User: A lysine stands out among the hydrophobic strand residues of this site, on a SOS1/NGEF-like PH domain-containing protein from Rhabditomorpha. How does a 74-residue minibinder meet it?

Target sequence: MDSFEVAEGDEPSKERYVFLFKNKLMITDKNDRTTPATYTHCATIRLDKYTVTTHALHEDTIILKPKELGLPQFSLKPKDSGTAEYVRKAWLKDIAEEQEAYGKRAF

Starting binder: SRRAAIVARLEEIKARLRRFIATNPYAIDVDIDGGEYKLDYPDSLNDNEDFNKAQLQLMGVIIEARAYLAELRQ

Backbone model:
């Protein structure tokens, strides 16, 4: 789990906590009022329905482009600029591994 | 002591994880020290709202355990 500035479609970006699960990213809103913190579901990104790329302008932003019409595009920008490149590389690697694993299971 | 309190909390967390595993045949690996877990479940559950809630509740527990383990290692 890492925190990102997440933009869904044309909506303004918001701080979200993103989890990588089997063939999905889960975009959540963290509630720190409780101990332990709780996480409320905001969106699910099915990784088999998205192409993952990086932003062309060196913002260390992960772009999730939908393969299907009607699905929103997402952008994930790491919150901490000091570790942003490291976080981006790690998440791209882990997402690619999940997409590969899904391809093997689906067929 | 603080360390004793952390150990007690970790035992409560382990008990919660054992109950989750016992009631969820999809849970195959839980690594409290690494804050990792793996579920082997059919992809059709990815859209199930109750399962999504359970996944997030489990993650909250694991994140808490990781914080306590990191504190013990200081």
């Amino acid at each position: 789990m890492d925190s990102f500035e997440v933009a869904e479609g044309d909506e303004p970006s918001k701080e979200r906590y993103v989890f990588l699960f089997k063939n999905k990213l889960m975009i959540t809103d963290k509630n720190d009022r409780t101990t332990p913190a709780t996480y409320t579901h905001c969106a699910t990104i099915r990784l088999d329905k998205y192409t993952v790329t990086t932003h062309a302008l060196h913002e260390d932003t992960i772009i999730l482009k939908p393969k299907e019409l009607g699905l929103p595009q997402f952008s994930l920008k790491p919150k901490d600029s000091g570790t942003a490149e490291y976080v981006r590389k790690a998440w791209l690697k882990d997402i690619a591994e999940e997409q590969e694993a899904y391809g093997k299971r689906a067929f | 002591s603080r360390r004793a309190a952390i150990v007690a909390r970790l035992e409560e967390i382990k008990a919660r994880l054992r109950r989750f595993i016992a009631t969820n045949p999809y849970a195959i690996d839980v690594d409290i020290d690494g804050g990792e877990y793996k579920l082997d479940y059919p992809d059709s559950l990815n859209d199930n709202e109750d399962f999504n809630k359970a996944q997030l509740q489990l993650m909250g527990v694991i994140i808490e355990a990781r914080a306590y383990l990191a504190e013990l290692r200081q």

Expert: That lysine, target K24, hydrogen-bonds to binder N46, N52 and Q55. Binder helix 3 lies across target F19, F21, M26 and Y39, while acidic residues in helix 2 pair with target R46 and R105. All structures and binding effects here are computed, not measured.

User: What does the replacement Q55L do in helix 3?

Expert: It ranks about the same, so the starting design remains the current lead. Leucine keeps glutamine's contact with target F21 but loses its hydrogen bond to K24, while binder L39 gains contact with F21. Nonpolar packing may offset the lost bond.

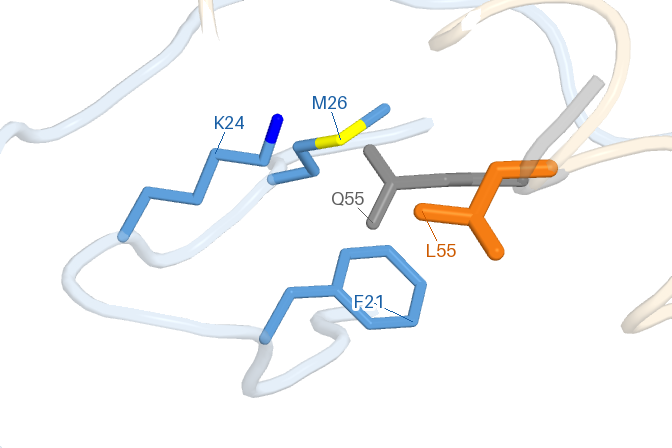
Q55L beside target F21, K24 and M26, with the old side chain gray, the new one orange and target residues blue. Each close-up shows one of several predicted models, with close polar atoms joined by dashes; a bond that most other predictions lack is treated as absent in the text.

User: And Q55Y?

Expert: The modelled interaction gets weaker. Glutamine lies against target F21 and bonds to K24, whereas this variant cannot be placed reliably. The ring may be too bulky.

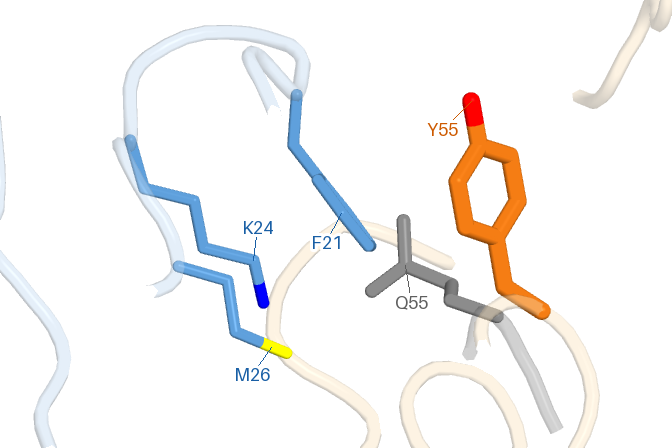
Q55Y with target F21, K24 and M26.

User: What about G60I, further along helix 3?

Expert: It ranks higher and becomes the current lead. Glycine hardly reaches the target, while isoleucine rests against target F19 and Y39, plausibly filling space beside their rings. Binder K53 gains contact with target H41, Q55 with M26, and Q57 hydrogen-bonds to the Y39 backbone. In exchange, binder L56 and I63 lose target Y39, and I63 also loses F19.

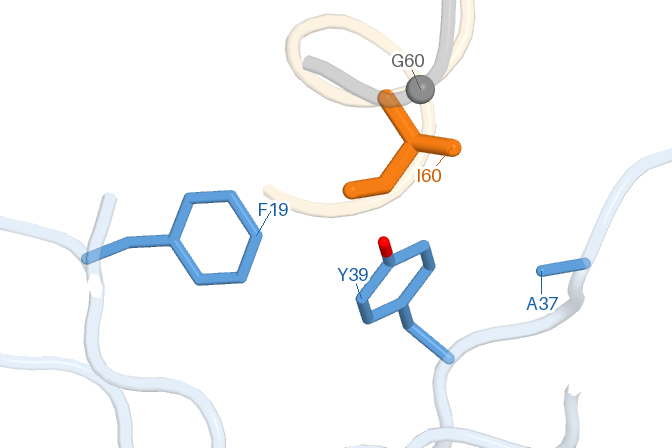
G60I near target F19, A37 and Y39.

User: How does K53P fare in the same helix?

Expert: This is expected to be a far weaker binder. Lysine leans on target H41, and with proline no dependable binding mode emerges. Proline lacks a backbone amide hydrogen and may disturb the helix.

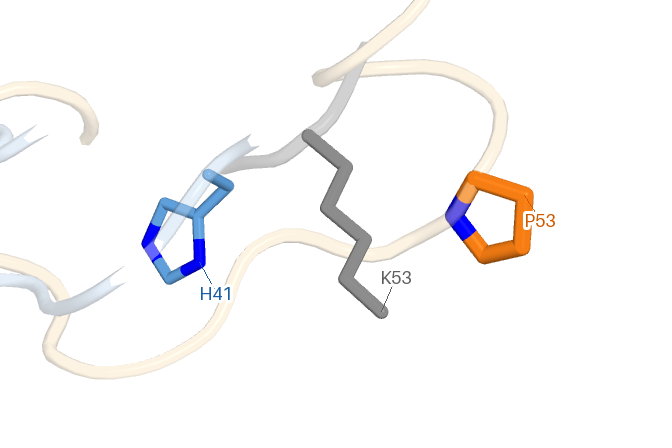
K53P laid onto the earlier design's pose, beside target H41.

User: Suppose a step combines helix 2 and helix 3 replacements, D43S/N52H?

Expert: The pair ranks far lower. Binder D43 contacts target Y102 and forms a salt bridge with R105, while binder N52 bonds to target K24 and touches M26. The variant's placement is uncertain, and neither replacement can be blamed alone.

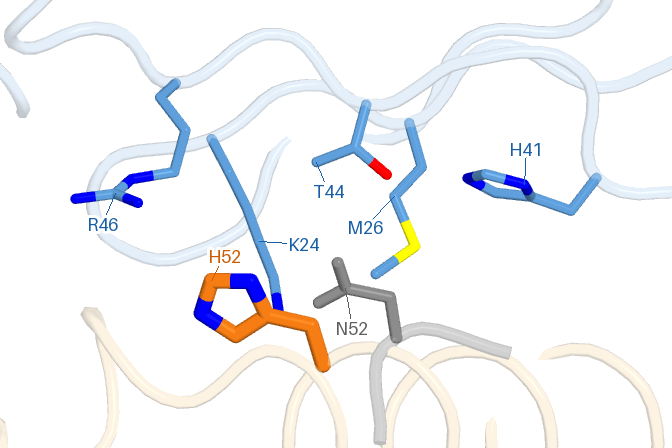
N52H among target K24, M26, H41, T44 and R46.

User: And N46D/M59R, also in helices 2 and 3?

Expert: The modelled interaction gets stronger, and both carry forward. Binder N46 hydrogen-bonds to target K24 and the K22 backbone; aspartate instead makes a salt bridge with K24 and lies against R46. Arginine keeps methionine's packing against target F19 and F21, probably through its long hydrocarbon stem, and adds a hydrogen bond to the L20 backbone. Binder Y41 also gains a bond to target K24, and binder D43 a salt bridge with target K22. Either replacement, or both, could account for the gain.

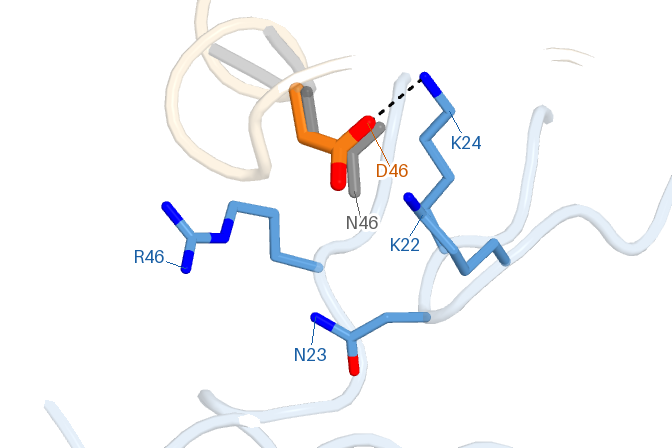
N46D beside target K22, N23, K24 and R46.

User: What happens with L56M in helix 3?

Expert: It ranks far below the current lead. Leucine nestles among target F19, T28 and H41, but the methionine variant has no trustworthy placement. Both are hydrophobic, which suggests that leucine's branched shape matters.

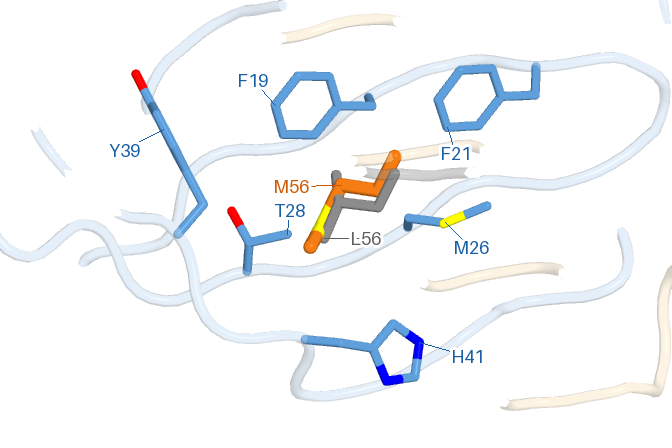
L56M among target F19, F21, M26, T28, Y39 and H41.

User: And L56Y?

Expert: A much weaker binder is expected. The prediction leaves tyrosine's contacts unresolved; its ring may not fit where leucine meets target F19, T28 and H41.

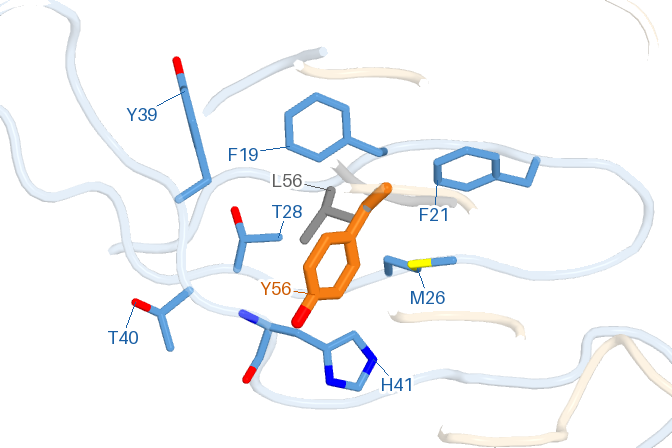
L56Y laid onto the earlier design's pose, near target F19, T28 and H41.

User: What does L56Q give?

Expert: The modelled interaction gets far weaker, with no reliable arrangement of the complex. A polar amide is probably a poor substitute for leucine against target F19.

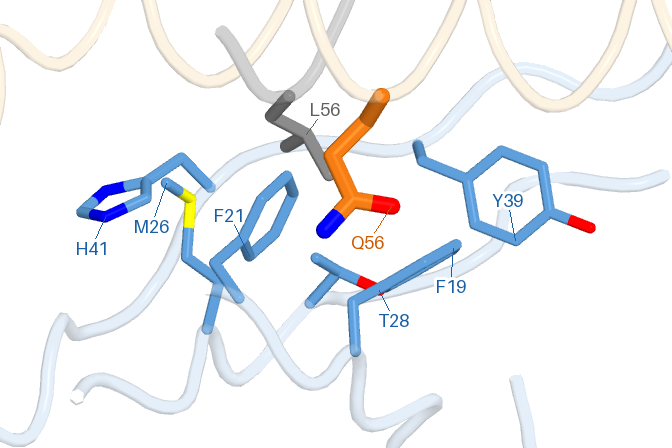
L56Q superimposed on the earlier design's pose, with target F19, T28 and H41.

User: Back at binder position 55, how does Q55T do?

Expert: It ranks lower. Glutamine reaches target F21 and M26 and bonds to K24, while threonine only grazes the first two and loses the bond. Since leucine is tolerated in the starting design without that bond, lost reach seems the likelier cause.

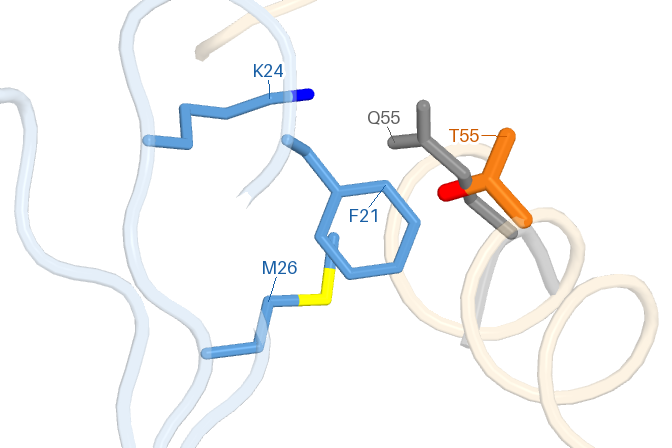
Q55T facing target F21, K24 and M26.

User: What about L56E?

Expert: This variant is expected to bind far more weakly, and its position on the target is unclear. Putting a carboxylate where leucine meets target F19, T28 and H41 would probably mean a costly loss of surrounding water.

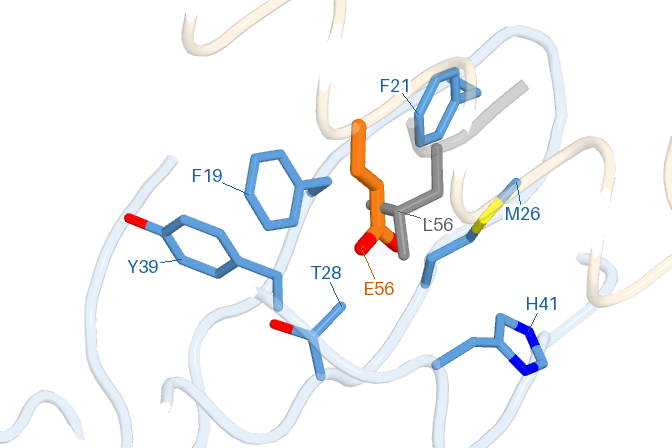
L56E laid onto the earlier design's pose, beside target F19, T28 and H41.

User: In helix 2, what does D43I do?

Expert: It ranks higher and joins the current lead. Aspartate's salt bridges with target K22 and R105 disappear, and isoleucine sits against Y102 and R105. Binder Y41 also loses its packing and backbone hydrogen bond with target K22. Nonpolar contact with the tyrosine ring and arginine stem may compensate, though the contacts do not fully explain the gain.

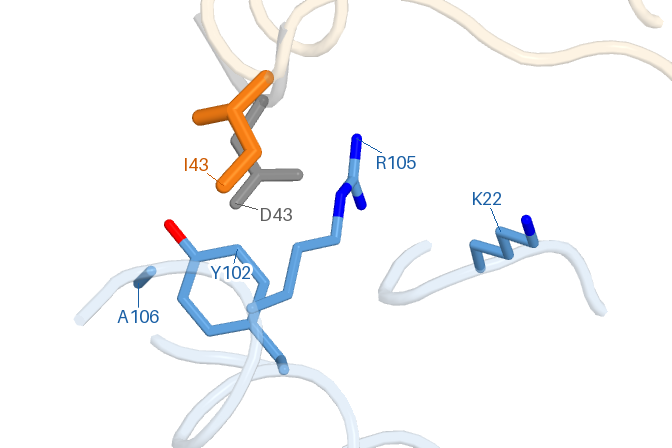
D43I near target K22, Y102, R105 and A106.

User: And E64D in helix 3?

Expert: The modelled interaction is essentially unchanged, so E64 stays. Glutamate rests on target loop residue P36, which the shorter aspartate scarcely reaches. That contact appears to contribute little.

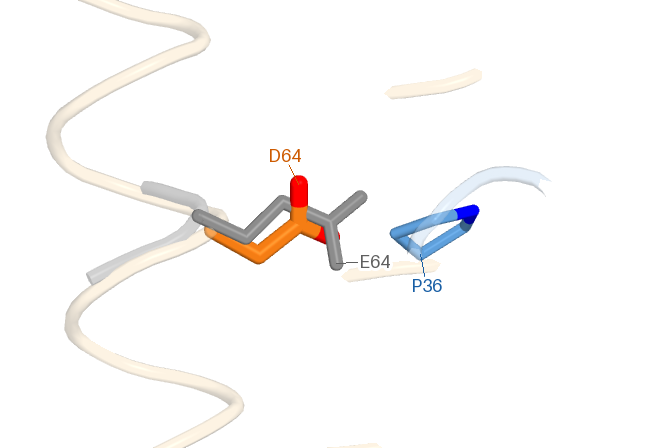
E64D beside target P36.

User: How does F51W/I60R fare, both in helix 3?

Expert: It ranks much lower, without a dependable bound structure. Binder F51 only brushes target K24, whereas binder I60 lies against target F19 and Y39. A charge could be unwelcome by those rings, but this step cannot separate that from tryptophan's added bulk.

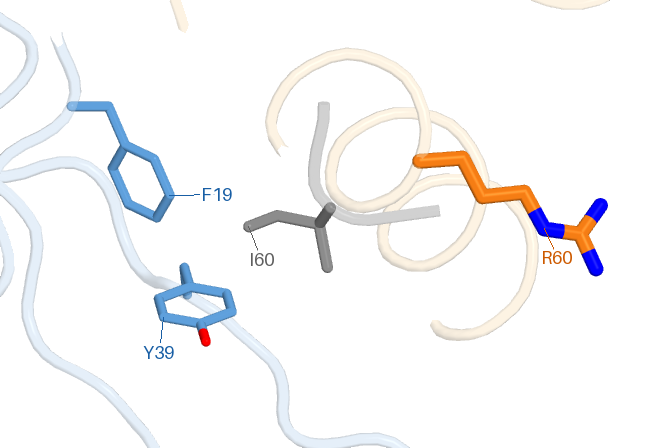
I60R with target F19 and Y39.

User: What does L56F do?

Expert: The modelled interaction gets far weaker. Leucine fits against target F19, T28 and H41, while the phenylalanine variant cannot be positioned with any certainty. Since tyrosine fares similarly, the rigid ring seems a likelier obstacle than tyrosine's hydroxyl.

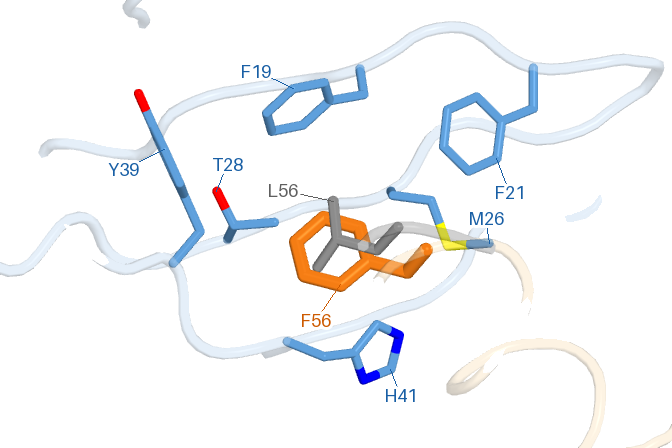
L56F among target F19, F21, M26, T28, Y39 and H41.

User: What about R9I/K53N, in helices 1 and 3?

Expert: The pair is expected to give a much weaker binder. Binder R9 skims target P36, and isoleucine there makes no consistent contact. Asparagine largely loses lysine's packing against target H41. That loss may matter, but so might an effect of either replacement on the binder's fold.

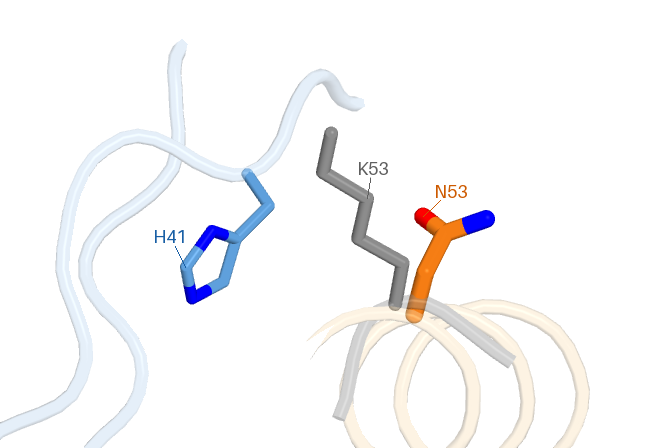
K53N next to target H41.

User: What follows from I43E in helix 2?

Expert: This is expected to be a stronger binder, and it becomes the current lead. Isoleucine touches target Y102 and R105; glutamate keeps the Y102 packing, hydrogen-bonds to it and forms a salt bridge with target R46. Being longer than aspartate may let it reach these partners. Binder N52 also gains packing and a hydrogen bond with target T44, and binder L56 regains target M26.

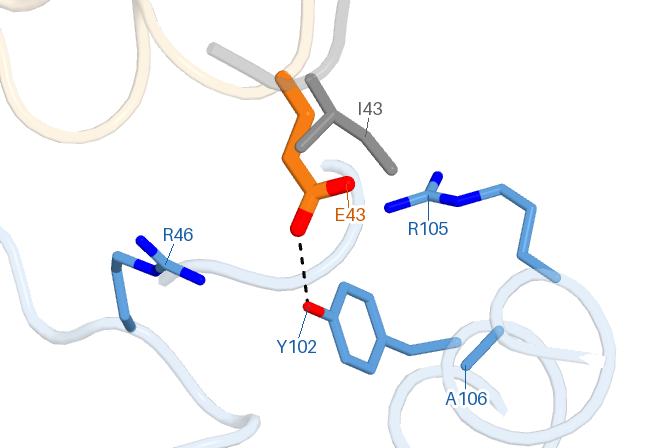
I43E among target R46, Y102, R105 and A106.

User: And Q55Y on this background?

Expert: It ranks far lower. Tyrosine contacts target F21, K24 and M26 but lacks glutamine's hydrogen bond to K24, and binder R59 loses contact with target F19. Given leucine's earlier neutral result, the ring's bulk may be unsettling nearby packing.

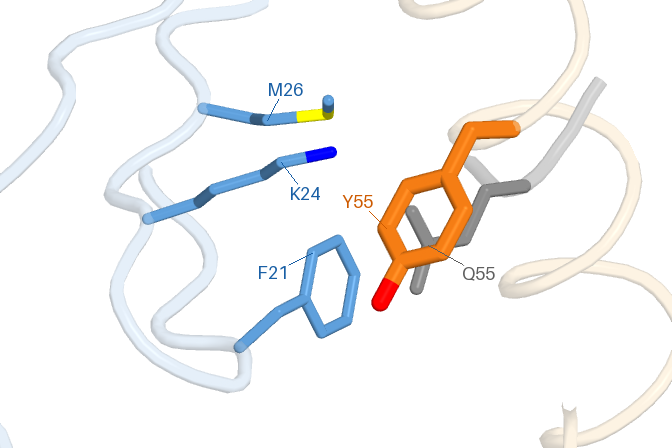
Q55Y beside target F21, K24 and M26.

User: Which design comes out best overall?

Expert: The one carrying D43E/N46D/M59R/G60I relative to the start. It ranks far higher than the starting binder, and its interface is predicted with confidence.

Final binder: SRRAAIVARLEEIKARLRRFIATNPYAIDVDIDGGEYKLDYPESLDDNEDFNKAQLQLRIVIIEARAYLAELRQ

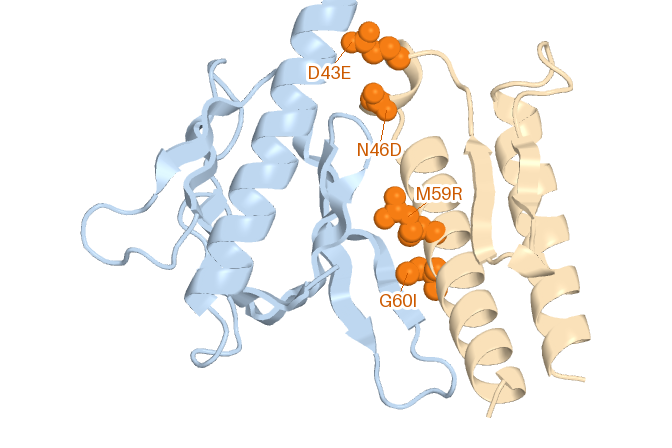
The whole final complex, with the target pale blue, the binder pale orange and side chains that differ from the start as orange spheres.

User: What does this target want from a binder?

Expert: On binder helix 3, the predictions favor leucine at 56 against target F19, M26, T28 and H41, and isoleucine at 60 against F19 and Y39. Position 55 suits a medium-length side chain, glutamine or leucine, that reaches target F21. Binder N52 and K53 seem worth keeping, though the evidence comes from paired replacements and a proline.

On helix 2, they favor acidic groups that reach target K24 and R46: glutamate at 43, ahead of isoleucine and then aspartate, alongside the untested D47. Aspartate at 46 is supported jointly with arginine at 59, which spans target F19 and F21 and bonds to the L20 backbone.

They disfavor methionine, aromatic rings, glutamine or glutamate at 56, tyrosine or threonine at 55, and proline at 53.